A phenylalanine on a strand of the target, a TF-B3 domain-containing protein from Malvoideae, touches both contacting helices of a 75-residue minibinder and the loop between them.

Target sequence: MSMISKQLTKSDIEKSLLMPTDSFGTFPVPFEGDPFFNVTAVDGTGKAWDFPCFVQPSEGIVSVGWLRFLSGKDVRAGDTVFLHRKPMDDGGGDLTASAKLKIEVKRKIRLMGEDIWAVLQ

Starting binder: SMEHIVESLRNAGAFADEKGISSEAVLDAMEGVLERGRKEMEAAKGAQKKEDKRLFKELKKLFKENAQKIEDLRN

This is the structural model for those sequences.
Amino acid sequence: MSMISKQLTKSDIEKSLLMPTDSFGTFPVPFEGDPFFNVTAVDGTGKAWDFPCFVQPSEGIVSVGWLRFLSGKDVRAGDTVFLHRKPMDDGGGDLTASAKLKIEVKRKIRLMGEDIWAVLQ
Amino acid sequence: SMEHIVESLRNAGAFADEKGISSEAVLDAMEGVLERGRKEMEAAKGAQKKEDKRLFKELKKLFKENAQKIEDLRN
């Protein structure tokens, strides 16, 4: 599982990003013993962001505290978050696997009869 | 490890005031972390026991702080 995308709801933008557990559950180690954990992701400009996460296994979701990341980006419901996670053997283990995680929010724009993704920065 | 358990409860602080998440769900998860910490401390031996007792003391402090934060937000 190398990349996930989700079309954002109003709740995702106003509260917490809700992601399926398998976004983080394909790694058997980091969150099964830690319902609260921190994930670092790099955005398209190269800036690193720390995201607190809370896993609710019975709900099948992970809640990601990301409102600081959204600040100033004019993200709206209907925009799409892309989360890229490298395979575990690329993430090594001697550094933080979360340093290989990339996050971008994009908006689909129709231009000259084509759909393109514009990164919201 | 006990260090990971303490870090988990430290990270829970970010969700003590989060409005999009049930305070009961956060409290239930925190109680589970505390119980895992107790079990880890009780299973430890030798010098590790001494260190784990110290860390469990910190874990209890974090639990109280986060639980108080949640309780304050119920007002």

That residue is the target's Phe54. In the starting design it meets the binder's Phe15 in helix 1, Ile21 in the loop, and Ala25, Val26 and Ala29 in helix 2. The target's Pro35, Phe36 and Pro52 extend this nonpolar surface. All structures and outcomes here are computed predictions, plausible but untested by experiment. Each trial makes one change to the reference, the best design up to that point.

## Trial 1: Phe15 to Asp

What happens when Phe15, in the binder's first helix, becomes a small acid?

Result: Predicted binding is greatly reduced, and Phe15 stays. The ring lies against the target's Pro52, Cys53, Phe54 and Ser63, whereas with Asp the binder cannot be placed reliably. A charge is probably a poor substitute on this largely nonpolar patch.

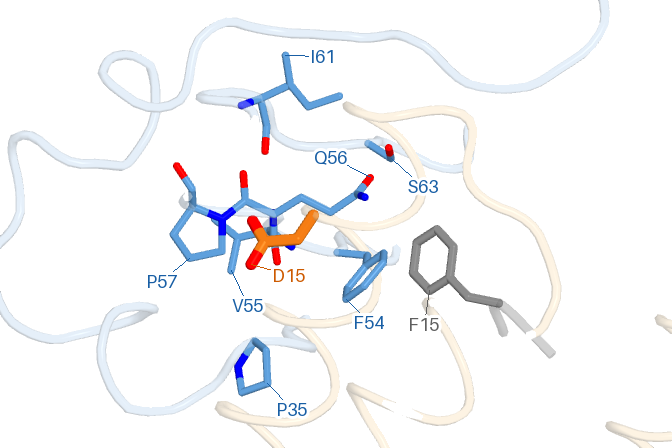
Phe15 to Asp, overlaid on the reference pose near the target's Phe54 and Ser63, with the old side chain gray, the new one orange and target residues blue. These views use one predicted model apiece and draw its polar contacts as dashes; the discussion ignores those that don't recur across predictions.

## Trial 2: Lys19 to Thr

How does the binder fare with Thr in place of Lys19 in helix 1?

Result: Predicted binding is greatly improved, and this variant becomes the reference. Lys19 has no consistent partner, while Thr19 rests against the target's Lys15 and Ser16. The binder's Glu18 also gains contact with the target's Arg68. Removing a positive charge near these basic target residues may relieve repulsion.

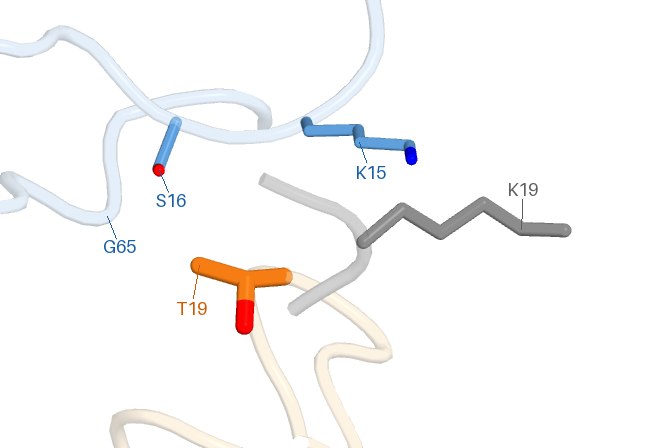
Lys19 to Thr, with the earlier binder overlaid on the new pose beside the target's Lys15, Ser16 and Gly65.

## Trial 3: Phe15 to Ile

What follows if the binder's Phe15 becomes a branched nonpolar residue?

Result: The change greatly reduces predicted binding and is dropped. Ile still reaches the target's Pro52, Cys53 and Phe54 but misses Ser63, and the binder's Glu18 loses the target's Pro52, Trp66 and Leu67. Nonpolar character alone seems insufficient; the ring's size and shape may seat this part of the helix.

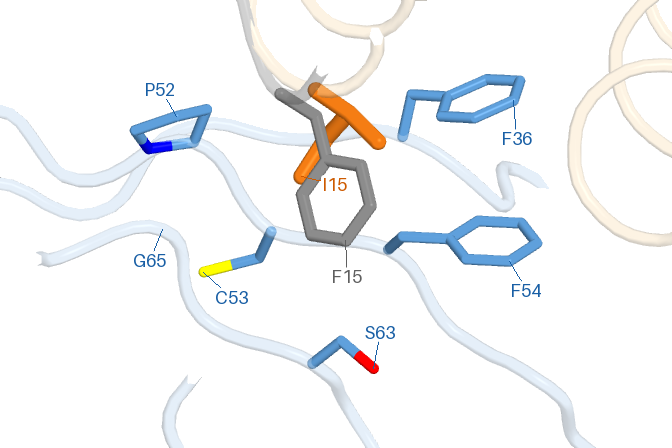
Phe15 to Ile, among the target's Pro52, Cys53, Phe54 and Ser63.

## Trial 4: Ala16 to Ile

What does enlarging the binder's Ala16 to Ile do in helix 1?

Result: Predicted binding is improved, so Ile16 joins the reference. Neither side chain touches the target consistently, and the contacts leave the gain unexplained.

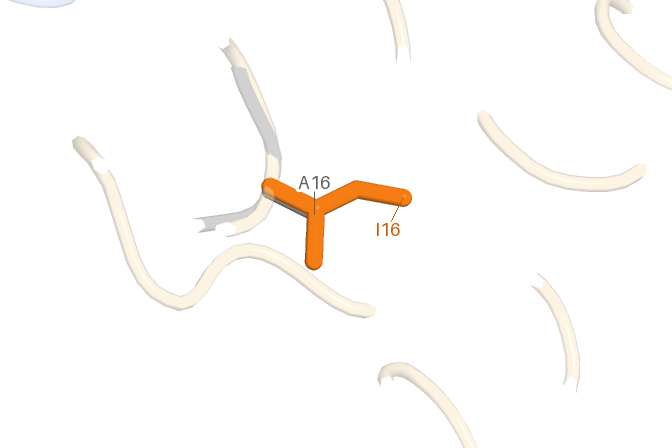
Ala16 to Ile, with no target residue near enough to show.

## Trial 5: Glu18 to Lys

What comes of reversing the charge of Glu18 in the binder's first helix?

Result: Predicted binding is sharply reduced, and Glu18 is kept. Glu touches the target's Pro52 and Gly65 through Arg68, hydrogen bonds to the backbone of Leu67 and Arg68, and forms a salt bridge with Arg68. Lys retains only the Pro52 contact and brings a positive charge close to Arg68. Lost bonds and repulsion probably both contribute.

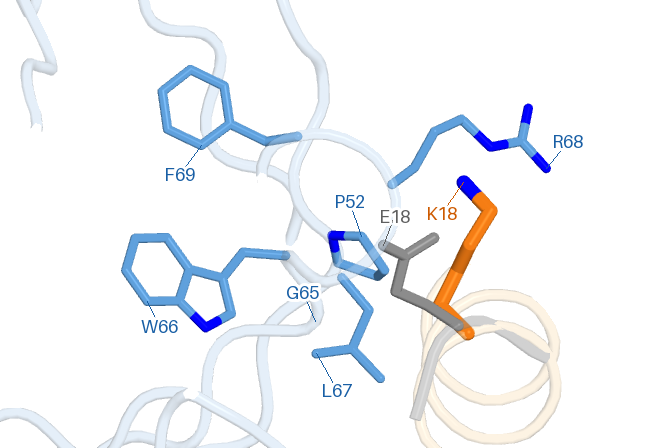
Glu18 to Lys, near the target's Pro52, Trp66, Leu67 and Arg68.

## Trial 6: Ile21 to Asp

How does the design respond when Ile21, in the binder's loop, becomes Asp?

Result: The change improves predicted binding and is carried forward. Ile21 only grazes the target's Lys15 and Ser16 in the reference, and Asp21 has no lasting contact. No new interaction accounts for the gain, though an acid may suit an exposed loop near a lysine.

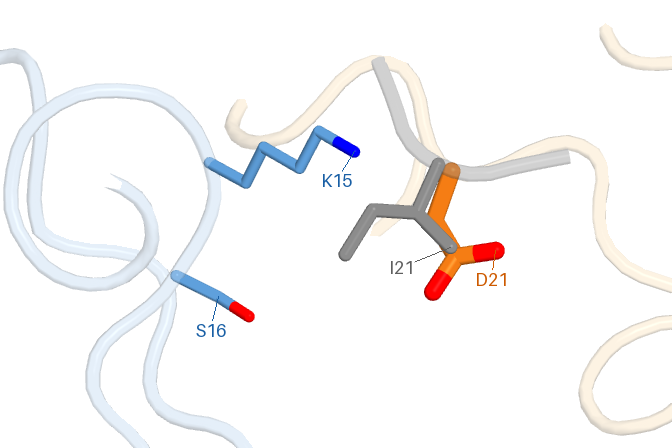
Ile21 to Asp, near the target's Lys15 and Ser16.

## Trial 7: Ala25 to Arg

What if Ala25, in the binder's second helix, becomes a long, basic Arg?

Result: Predicted binding is essentially unchanged, so Ala25 remains. Arg preserves the contact with the target's Phe54 and adds a hydrogen bond to Gln56. Such a bond may gain little if it merely replaces bonds to water.

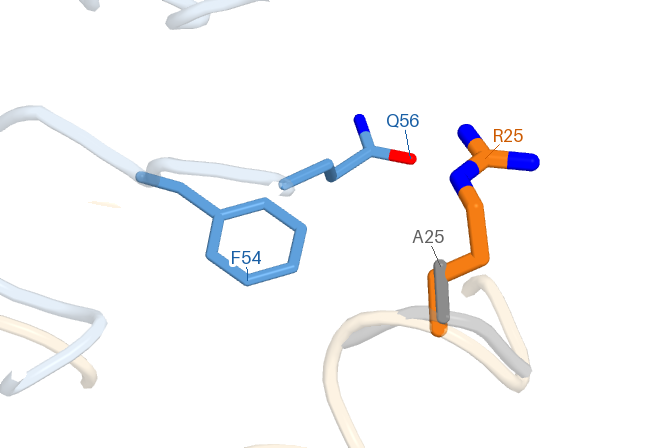
Ala25 to Arg, beside the target's Phe54 and Gln56.

## Trial 8: Ser8 to Phe

What is the effect of an aromatic ring in place of the binder's Ser8 in helix 1?

Result: With Phe, predicted binding is reduced, and Ser8 stays. Both residues touch the target's Asp34, but the binder's Arg36 loses its contact with the target's Gly33. The ring finds no new partner and may be too bulky beside this target loop.

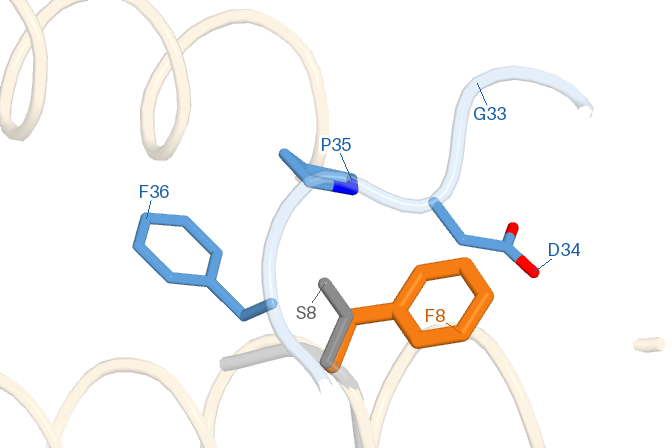
Ser8 to Phe, alongside the target's Gly33 through Phe36.

## Trial 9: Ser8 to Ile

How does Ile compare with the binder's Ser8?

Result: Predicted binding is about the same, and the reference stands. Ile reaches beyond the target's Asp34 to Pro35 and Phe36. The binder's His4 gains a hydrogen bond to the target's Asp34, and its Phe15 meets the target's Phe36, but its Arg36 again leaves Gly33. These gains and losses may offset each other.

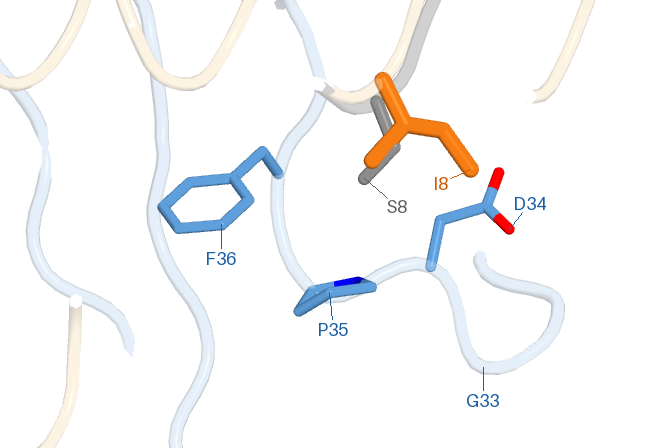
Ser8 to Ile, near the target's Asp34, Pro35 and Phe36.

## Trial 10: Ser8 to Asn

What happens when the binder's Ser8 becomes a polar amide?

Result: Asn leaves predicted binding effectively unchanged and is not adopted. It keeps the contact with the target's Asp34 and hydrogen bonds to the backbone of Phe36, while the binder's Thr19 regains contact with the target's Ser16. These additions bring no evident advantage.

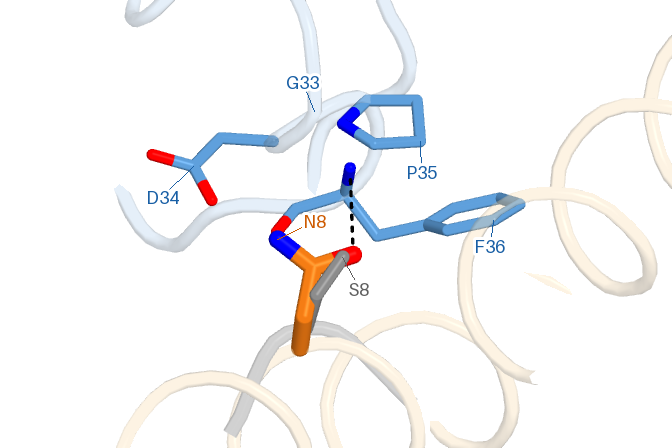
Ser8 to Asn, beside the target's Asp34 and Phe36.

## Trial 11: Ala25 to Gln

What does a neutral, polar Gln do in place of the binder's Ala25?

Result: There is no clear change in predicted binding, and Ala25 is retained. Gln touches the target's Gln56 as well as Phe54, which suggests that the site has spare room but gains little from filling it.

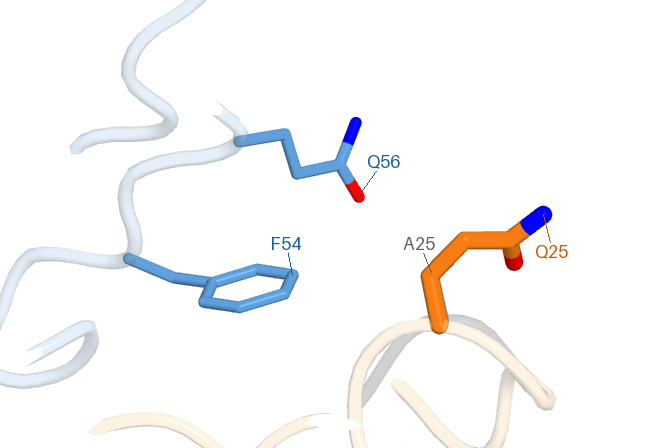
Ala25 to Gln, next to the target's Phe54 and Gln56.

## Trial 12: Ala29 to Leu

How does the binder fare when Ala29, in helix 2, grows to Leu?

Result: Predicted binding is reduced, so Ala29 stays. Both residues meet the target's Pro35, Phe36 and Phe54. With Leu, the binder's Ala25 loses Phe54, although its Ser8 gains a hydrogen bond to the Phe36 backbone and its Phe15 reaches the target's Ser16 and Val64. The extra bulk may shift the binder out of a close fit.

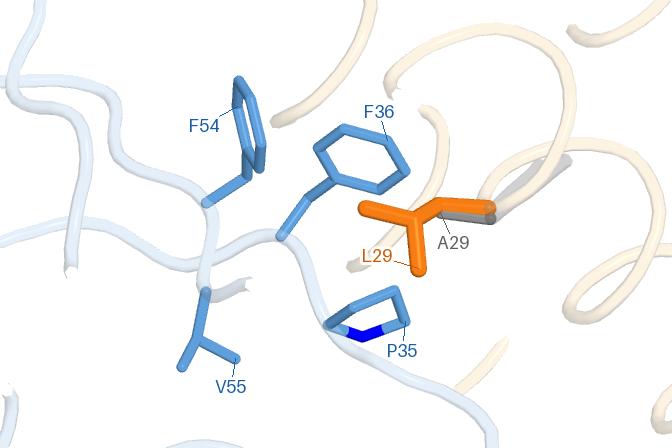
Ala29 to Leu, facing the target's Pro35, Phe36 and Phe54.

## Trial 13: Ala14 to Asp

What follows from replacing the binder's Ala14, in helix 1, with an acid?

Result: Predicted binding holds steady, and the change is set aside. Asp touches the target's Pro52 just as Ala does, and the binder's His4 gains a hydrogen bond to the target's Asp34. The new charge can probably remain exposed to water.

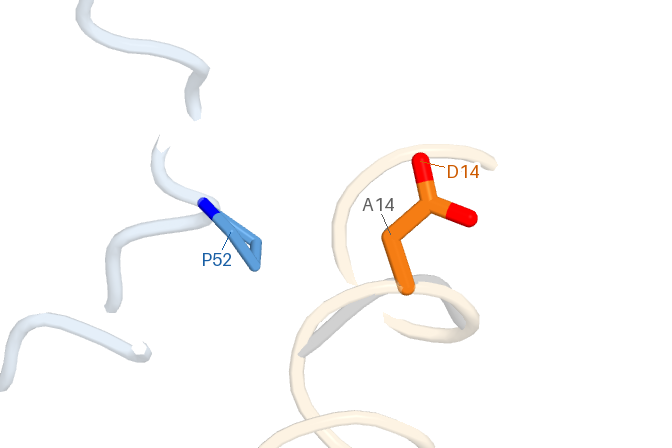
Ala14 to Asp, beside the target's Pro52.

## Trial 14: Ala25 to Ile

What if the binder's Ala25 becomes a larger nonpolar residue?

Result: Ile makes little difference to predicted binding, and the reference is kept. It maintains the contact with the target's Phe54 and adds Gln56. Alanine apparently supplies all the useful packing here.

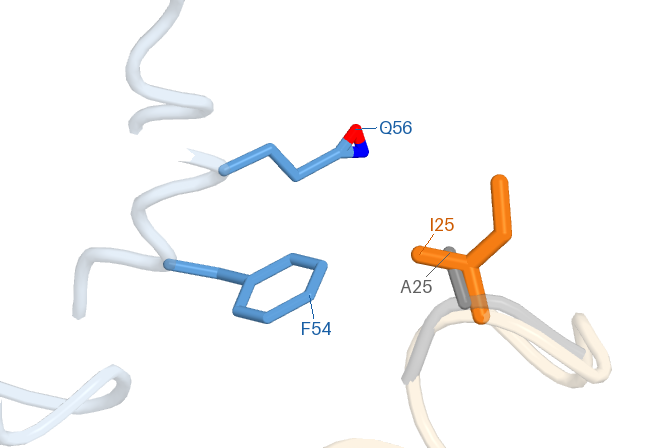
Ala25 to Ile, near the target's Phe54 and Gln56.

## Trial 15: Glu18 to Trp

How does a large aromatic side chain compare with the binder's Glu18?

Result: Trp reduces predicted binding, and Glu18 remains. The ring spreads over the target's Trp49, Phe51, Pro52, Gly65, Trp66 and Arg68, but the salt bridge and backbone hydrogen bonds disappear. Broad packing seems unable to replace them. The penalty is milder than with Lys, perhaps because Trp adds surface without repelling Arg68.

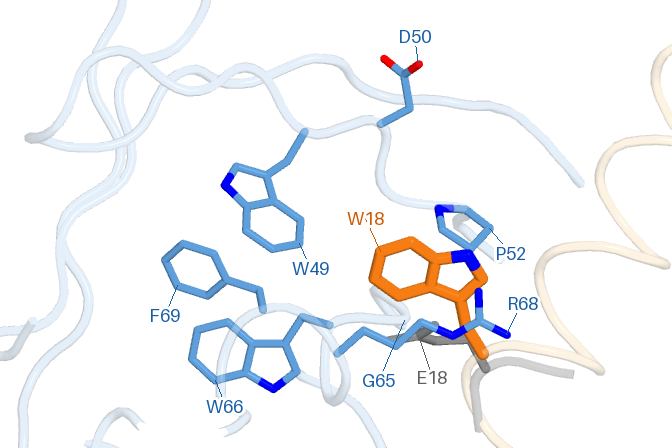
Glu18 to Trp, among the target's Trp49, Pro52, Trp66 and Arg68.

## Trial 16: Gly32 to Arg

What is the effect of Arg in place of Gly32 in the binder's second helix?

Result: Predicted binding is practically unchanged, so Gly32 stays. Neither residue makes a persistent contact with the target, consistent with a position outside the interface.

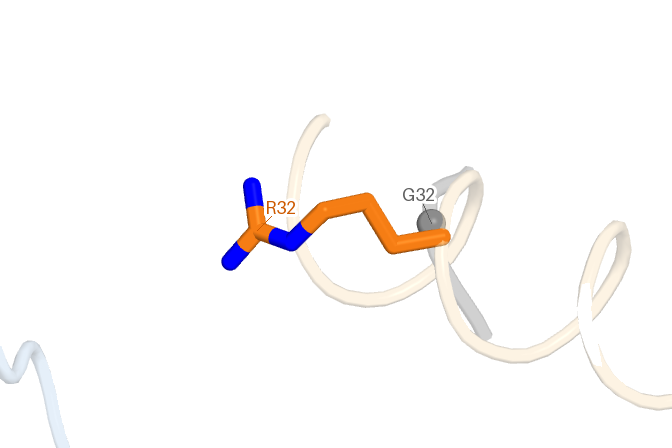
Gly32 to Arg, with no target residue close enough to appear.

## Trial 17: Ala25 to Ser

What does adding a hydroxyl to the binder's Ala25 do?

Result: Predicted binding stays about level, and Ala25 is kept. Ser still touches the target's Phe54 and, like Arg, hydrogen bonds to Gln56 without a clear benefit.

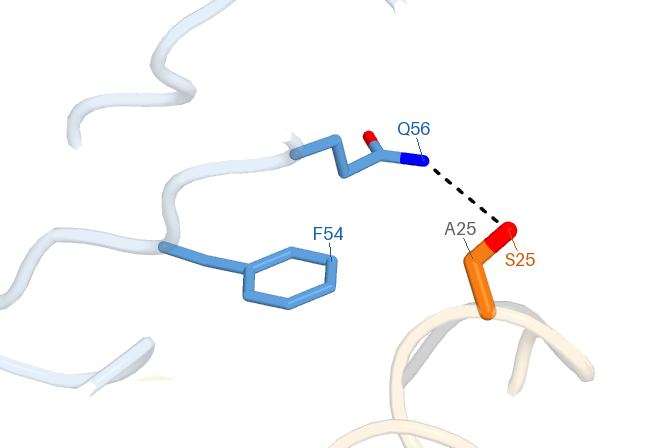
Ala25 to Ser, alongside the target's Phe54 and Gln56.

## The resulting design

The best design overall carries Lys19 to Thr, Ala16 to Ile and Ile21 to Asp. Its predicted binding is greatly improved over the start, and its interface is modelled with confidence.

Final binder: SMEHIVESLRNAGAFIDETGDSSEAVLDAMEGVLERGRKEMEAAKGAQKKEDKRLFKELKKLFKENAQKIEDLRN

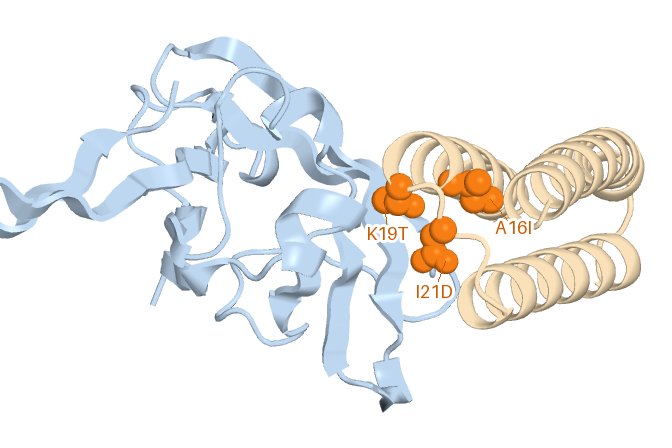
The whole final complex, with the target pale blue, the binder pale orange and side chains that differ from the start as orange spheres.

## What this target wants

The predictions favor two anchors in the binder's first helix. Position 15 calls for an aromatic ring against the target's Pro52, Cys53, Phe54 and Ser63. Position 18 calls for a glutamate that pairs with the target's Arg68 and bonds to the backbone of Leu67 and Arg68. In helix 2, a small Ala29 is preferred against the target's Pro35, Phe36 and Phe54. The binder's Asn11, Ala12, Val26, Met30 and Val33 also cover this nonpolar region, though none was varied.

Around the anchors, the predictions favor Ile16, Thr19 and Asp21, even though none holds a steady target contact in the final complex. Less positive charge near the target's Lys15 and Arg68 may explain the last two. Binder position 25 accepts every side chain tried, and positions 14 and 32 each tolerate the charged residue tested.

For predicted binding, the choices to avoid are Asp or Ile at binder position 15, Lys or Trp at 18, Lys at 19, Phe at 8 and Leu at 29. Preserving the anchors and the close fit appears to matter more than adding contacts.